# Tuning an antibody Fv against rubrerythrin

The target is rubrerythrin from Nitrosopumilus sp.

Target sequence: MSESSPLNNNEYNILKALGIESEFLHDAIETYKRDAQNDNRNDLVQLWDKIKSDKQNHVSMLKDALKQMYKQA

Starting Fv, numbered sequentially along each chain: VH: QVQLQESGPGLVKPSQTLSLSCTVSGGSYSPHRSLDSWIRQYPGKGLEWIGYIFLLEITNYNPSLKSRITISQHTSENQFSLKLNSVTVADTAVYYCARLTLSDTNRGAFDIWGQGTMVTVSS VL: QSVLTQPPSASGSPGQSVTISCTGTSSDVGRSNSVSWYQHHPGKAPKLIISEVSKRPSGVPDRFSGSKSGNTASLTVSGLQAEDEAEYYCSSVGRNFHWVFGGGTKLTVL

The two are predicted to dock like this:
């Protein structure tokens, strides 16, 4: 096979990573935070808030990378 | 299972804007992995990729059409749309909406298609 | 105009095998890990029959197979049946996640 990466991999990798980060943010994190709240675990509520903030930053970074790639195209 | 259905006018006059909608129904959605796309087929010819939209309104358009295309997502209504400005007779085609569901085993194939809608550009 | 070159037609008798070629360049088929094939009966939605060069989606009969060598991808339909009579399109995705398609091949079952 070719020694170099397929031409479509860079965009695929970023799009898939965006999807994974977004899925956690929209489908999981509010449930996890609610469960922690319902169990009076303020330490876990704080954990989920921090993780949410970090993942929102990752989404922003990935989106910006795509914008730069498509602007160069 | 997930189904796509195009809707819009079948006849558009030259210089006007072609507006199409695609309704997504059925099955479980995974909007976080879906590239919602438009593809067209010229009469008696092959297929041409128009563009896609992904989460966060990330779009990617065919360079030959880029100046005239807007693809938009209306997720609360399970729809996405195509606007193509300043149409001419050359834009006469069957327009398909299609979905690419990203996965470890799908890196570039449109796994779900609508039935297509014929759009004629004529005076 | 199609970027990928396919023969305009192909034919075979029931039970035989037919191979349809799809020739591109190193900028598409040659350096893409996603060459796909679609079956299109007129008036219906196109159907994905091969993805990732050689993978069959669930529900696609194993008489459909795909391969690639250099800049040419191939679809083989073995054990031809009447319902295989359709148009077949190849596609490749490459740099910037842009798609190109073949012009289509009309397969006739004799």
């Amino acid at each position: 096979m070719s020694e170099s990466s397929p031409l479509n991999n860079n965009e695929y990798n970023i799009l898939k990573a965006l999807g994974i980060e977004s899925e956690f943010l929209h489908d999981a994190i509010e449930t996890y935070k609610r469960d922690a709240q319902n169990d009076n675990r303020n330490d876990l509520v704080q954990l989920w808030d921090k993780i949410k903030s970090d993942k929102q930053n990752h989404v922003s970074m990935l989106k910006d990378a795509l914008k730069q790639m498509y602007k160069q195209a | 299972q997930v189904q796509l259905q195009e809707s819009g006018p079948g006849l558009v006059k030259p210089s006007q804007t072609l507006s199409l909608s695609c309704t997504v129904s059925g099955g479980s959605y995974s909007p976080h992995r879906s590239l919602d796309s438009w593809i067209r087929q010229y009469p008696g010819k092959g297929l041409e990729w128009i563009g896609y939209i992904f989460l966060l309104e990330i779009t990617n358009y065919n360079p030959s059409l880029k100046s005239r295309i807007t693809i938009s997502q209306h997720t609360s209504e399970n729809q996405f749309s195509l606007k193509l400005n300043s149409v001419t007779v050359a834009d006469t085609a069957v327009y398909y909406c299609a979905r690419l569901t990203l996965s470890d085993t799908n890196r570039g194939a449109f796994d779900i298609w609508g039935q297509g809608t014929m759009v004629t550009v004529s005076s | 105009q199609s970027v990928l070159t396919q023969p305009p037609s192909a034919s075979g008798s029931p039970g035989q095998s037919v191979t349809i070629s799809c020739t591109g360049t190193s900028s598409d088929v040659g350096r893409s890990n996603s060459v796909s094939w679609y079956q299109h009966h007129p008036g219906k939605a196109p159907k994905l029959i091969i993805s990732e060069v050689s993978k069959r989606p669930s529900g696609v009969p194993d008489r459909f197979s795909g391969s690639k060598s250099g800049n040419t991808a191939s679809l083989t339909v073995s054990g031809l049946q009447a319902e295989d009579e359709a148009e077949y399109y190849c596609s490749s995705v490459g740099r910037n996640f842009h798609w190109v398609f073949g012009g289509g091949t009309k397969l006739t079952v004799l």

Every structure and binding outcome here is computed, and none is measured.

## 1. What do heavy L56Y and light S34Y do to the starting design?

Predicted binding is improved, and this mutant becomes the current lead. Heavy L56 meets only target K63, whereas the tyrosine spreads across L18, S22, V59 and K63 and hydrogen-bonds to S22. Light S34 just grazes target N8, while its replacement covers N8 and Y12 and hydrogen-bonds to N9. Both rings probably fill unused space, though their contributions cannot be separated.

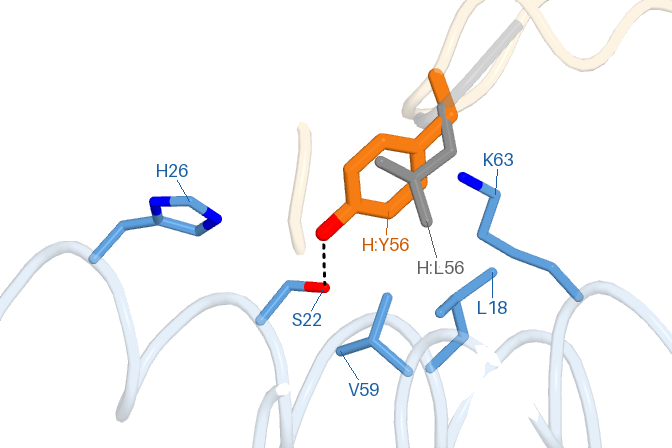
Heavy L56Y beside target L18, S22, V59 and K63, with the old side chain gray, the new one orange and the target blue. Only one of the repeated predictions is pictured each time, with dashes for its possible hydrogen bonds; the text goes by what most predictions agree on, which may be fewer bonds.

## 2. How does the current lead take heavy R33K and light F97T?

The mutant is predicted to bind worse and is set aside. Lysine preserves the salt bridge to target E23. Threonine, however, trades the phenyl ring's contacts with target N8, E11, Y12 and L15 for a hydrogen bond to E11, making lost surface the likelier cause.

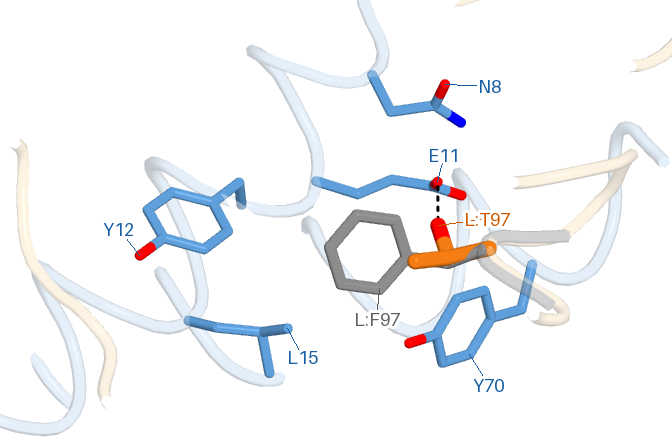
Light F97T with target N8, E11, Y12 and L15.

## 3. What follows from heavy L100D with light F97S?

Predicted binding is much weaker, so neither change is kept. The aspartate gains a hydrogen bond to target Y12, but serine only brushes target E11 and L15. Removing the ring may hurt, as may partly burying a charge.

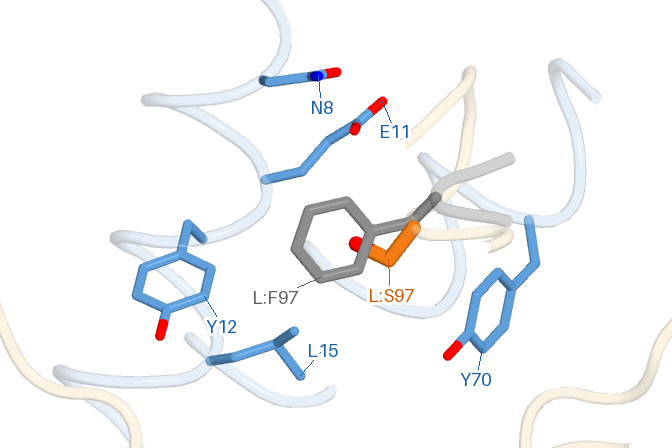
Light F97S near target E11, Y12 and L15.

## 4. How do heavy Y52H, light E52V and light W99R fare together?

This mutant is predicted to bind more tightly and becomes the current lead. Histidine retains the hydrogen bond to target Y70, and light position 52 makes no lasting contact either way. Light R99 forms a salt bridge with target E11, where tryptophan had no consistent partner. Heavy I58 also gains target K63, K67 and Y70. The charge pair is a plausible contributor, but it is not tested alone.

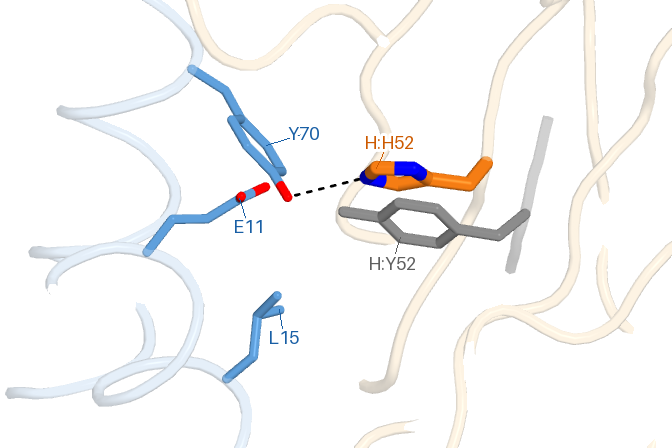
Heavy Y52H with target E11, L15 and Y70.

## 5. What happens with heavy L35F and light Y34I?

Predicted binding is sharply reduced, and the current lead stays. Phenylalanine touches target L15 just as leucine does. Isoleucine keeps target Y12 but loses N8 and N9, including the hydrogen bond, which suggests that this site uses both tyrosine's reach and its hydroxyl.

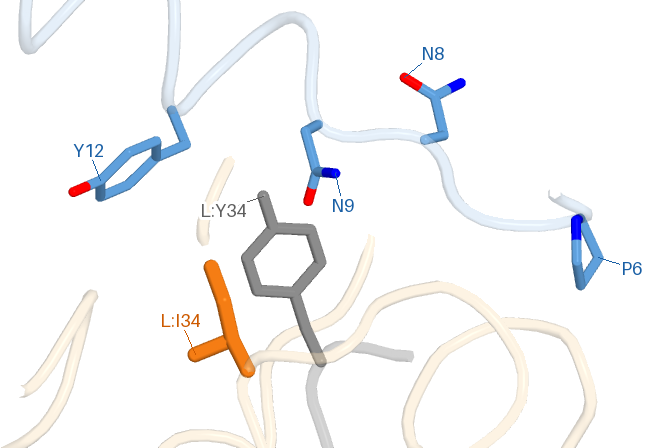
Light Y34I beside target N8, N9 and Y12.

## 6. What is the effect of heavy L55F and G108S?

The pair is predicted to impair binding severely and is dropped. Phenylalanine reaches target S22 and H26, where leucine only skims the helix, while serine loses glycine's faint contact with target Y12. Heavy H32, light R31 and light Y34 each lose a contact, hinting that the added bulk shifts the fit.

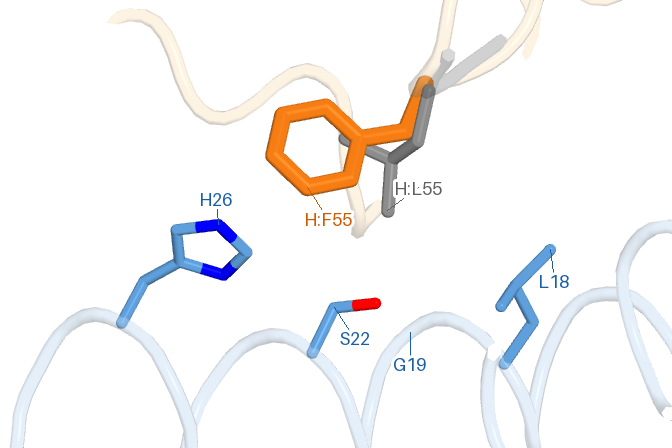
Heavy L55F with target G19, S22 and H26.

## 7. Where do heavy R107G, heavy G108R and light Y34K leave the design?

It is predicted to bind far more weakly, so the current lead stands. The relocated arginine takes over the contacts with target N9 and Y12. Lysine holds target N8 and the hydrogen bond to N9 but loses Y12. The missing ring or an altered CDR-H3 shape could be responsible.

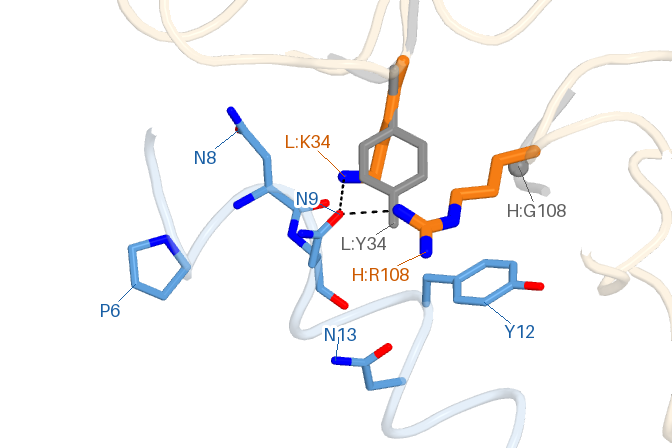
Light Y34K and heavy G108R near target N8, N9 and Y12.

## 8. What comes of heavy L55Q and R107F?

Predicted binding is weaker, and both changes are discarded. Glutamine gains a hydrogen bond to target S22 while heavy Y56 loses its own. Phenylalanine lies against target E11, Y12 and L15 but cannot supply arginine's hydrogen bond to N9. The new contacts apparently do not repay those lost.

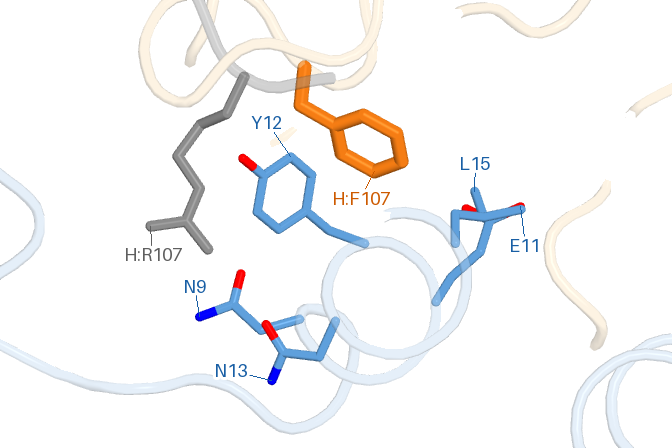
Heavy R107F with target N9, E11, Y12 and L15.

## 9. What if heavy Y56L, light Y34S and light R99W restore the starting residues?

The mutant is predicted to bind far worse and is not kept. It cannot be placed reliably on the target, so its contacts are unknown. The two tyrosines and the arginine appear important as a group, and the remaining heavy H52 and light V52 do not make up for them.

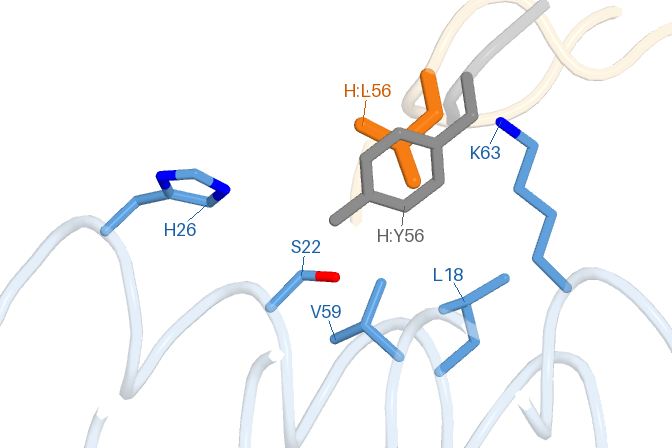
Heavy Y56L with target L18, S22, V59 and K63.

## 10. How does the design respond to heavy L102Y and S103M?

Predicted binding is reduced, leaving the current lead in place. Tyrosine still touches target Y12, L15 and K16 and hydrogen-bonds to the L15 backbone. Methionine reaches target K16. Yet the backbone hydrogen bonds from heavy 102 to target Y12 and K16, and from heavy 103 to Y12, disappear, possibly because the larger residues displace the loop.

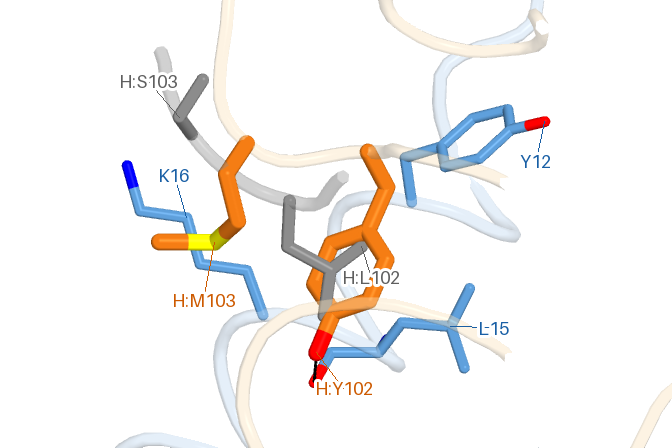
Heavy L102Y and S103M beside target Y12, L15 and K16.

## 11. What do heavy L55M, heavy L102M and light F97Y bring?

They are predicted to impair binding and are not carried forward. Heavy M55 gains firmer contact with target S22, but heavy M102 loses target K16 and both backbone hydrogen bonds. Light Y97 keeps target E11, M69 and Y70 while losing N8. Even similar side chains seem to fit less closely.

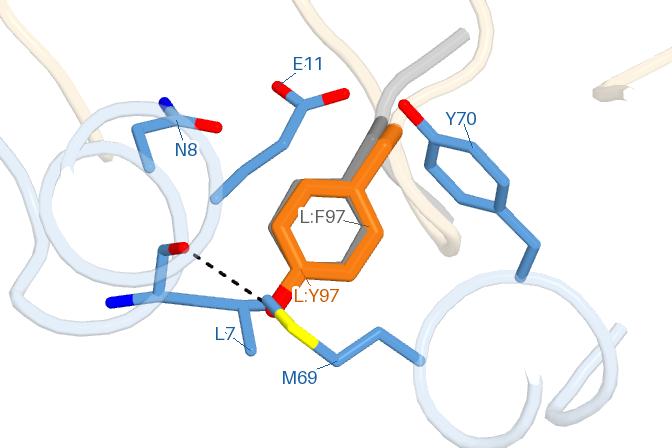
Light F97Y with target N8, E11, M69 and Y70.

## 12. How do heavy T101S, heavy L102E and light N96W perform?

This mutant is predicted to bind more weakly and is set aside. Heavy position 101 has no lasting contact before or after. Glutamate keeps a backbone hydrogen bond to target Y12 but gives up leucine's close fit against Y12, L15 and K16, with no salt bridge in return. Tryptophan swaps a backbone-directed hydrogen bond at target A73 for contact with K71. Either exchange could be costly.

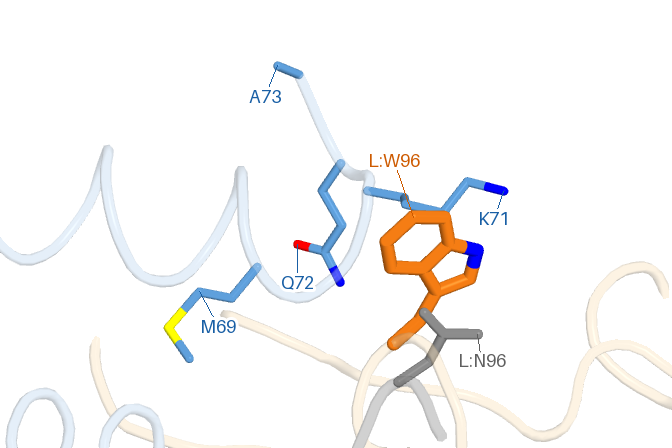
Light N96W near target K71, Q72 and A73.

## 13. What results from heavy F54L and light S32V?

Predicted binding is greatly reduced, so the current lead remains. Leucine keeps target L15 but exchanges L18 for L66, and valine loses serine's contact with target N8. These modest shifts do not clearly explain so large a drop.

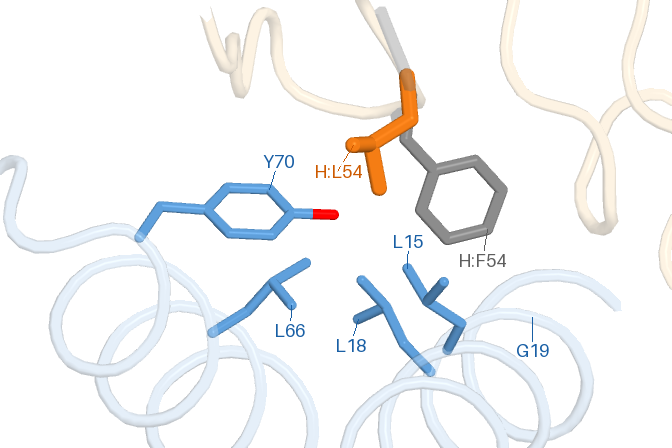
Heavy F54L among target L15, L18 and L66.

## 14. What about heavy N60S, light N33H and light F97S?

The combination is predicted to bind worse and is dropped. Histidine picks up target P6, but heavy S60 loses target Y70. Light S97 offers only a hydrogen bond to target E11, abandoning N8, M69 and Y70. Thinner coverage of target Y70 may matter, since heavy H52 also loses its bond there.

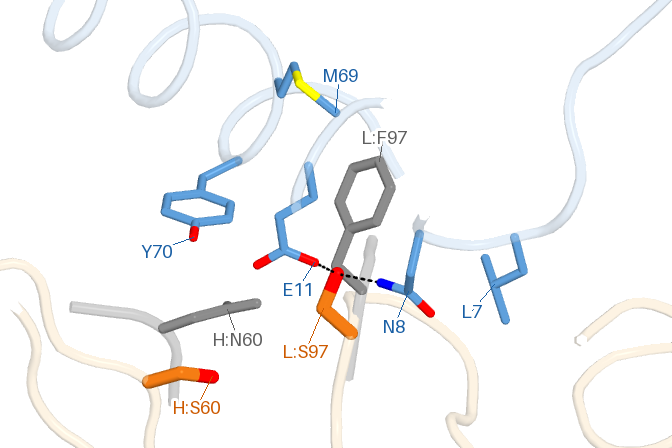
Light F97S and heavy N60S with target E11, M69 and Y70.

## 15. What do heavy L35R and T101I do?

Predicted binding is far weaker, and neither change is adopted. Arginine still touches target L15, and isoleucine, like threonine, has no regular partner. Heavy H52 loses its hydrogen bond to target Y70. As with phenylalanine at heavy 35, a larger residue may disturb its neighbors.

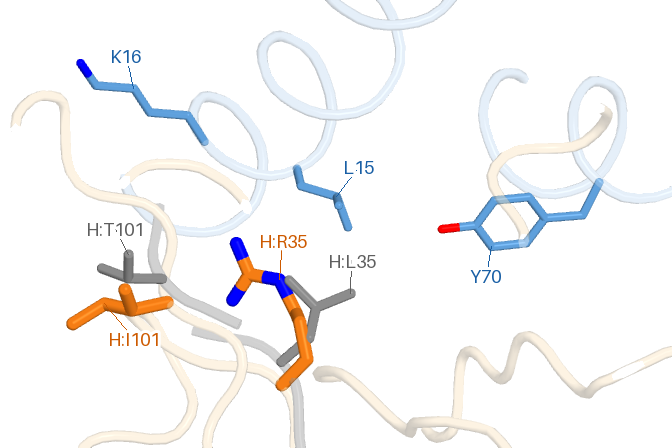
Heavy L35R and T101I with target L15, K16 and Y70.

## What this target wants

The best design is mutant 4, carrying heavy Y52H and L56Y with light S34Y, E52V and W99R. It is predicted to bind far better than the start, with moderate confidence in the modelled interface.

Final sequence: VH: QVQLQESGPGLVKPSQTLSLSCTVSGGSYSPHRSLDSWIRQYPGKGLEWIGHIFLYEITNYNPSLKSRITISQHTSENQFSLKLNSVTVADTAVYYCARLTLSDTNRGAFDIWGQGTMVTVSS VL: QSVLTQPPSASGSPGQSVTISCTGTSSDVGRSNYVSWYQHHPGKAPKLIISVVSKRPSGVPDRFSGSKSGNTASLTVSGLQAEDEAEYYCSSVGRNFHRVFGGGTKLTVL

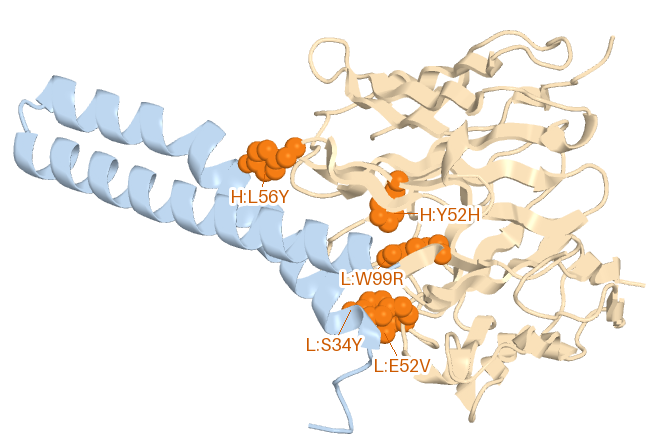
The final complex, with the target pale blue, the binder pale orange and side chains that differ from the start as orange spheres.

The predictions favor tyrosines that combine broad contact with hydrogen bonding: heavy Y56 over target L18, S22, V59 and K63, and light Y34 over target N8, N9 and Y12. They favor hydrophobic heavy L35, F54 and L102 around target L15, with light F97 and heavy I58 against target Y70. Among polar contacts, they favor light R99 at target E11, heavy R33 at target E23, heavy R107 at target N9 and heavy H52 at target Y70.

Since every mutant combines changes, each preference is an inference. The predictions argue against replacing light Y34 or F97, enlarging heavy L35, or altering heavy L55 and G108. They also disfavor disturbing the backbone hydrogen bonds of heavy L102 and S103, or trading a broad contact for a single hydrogen bond.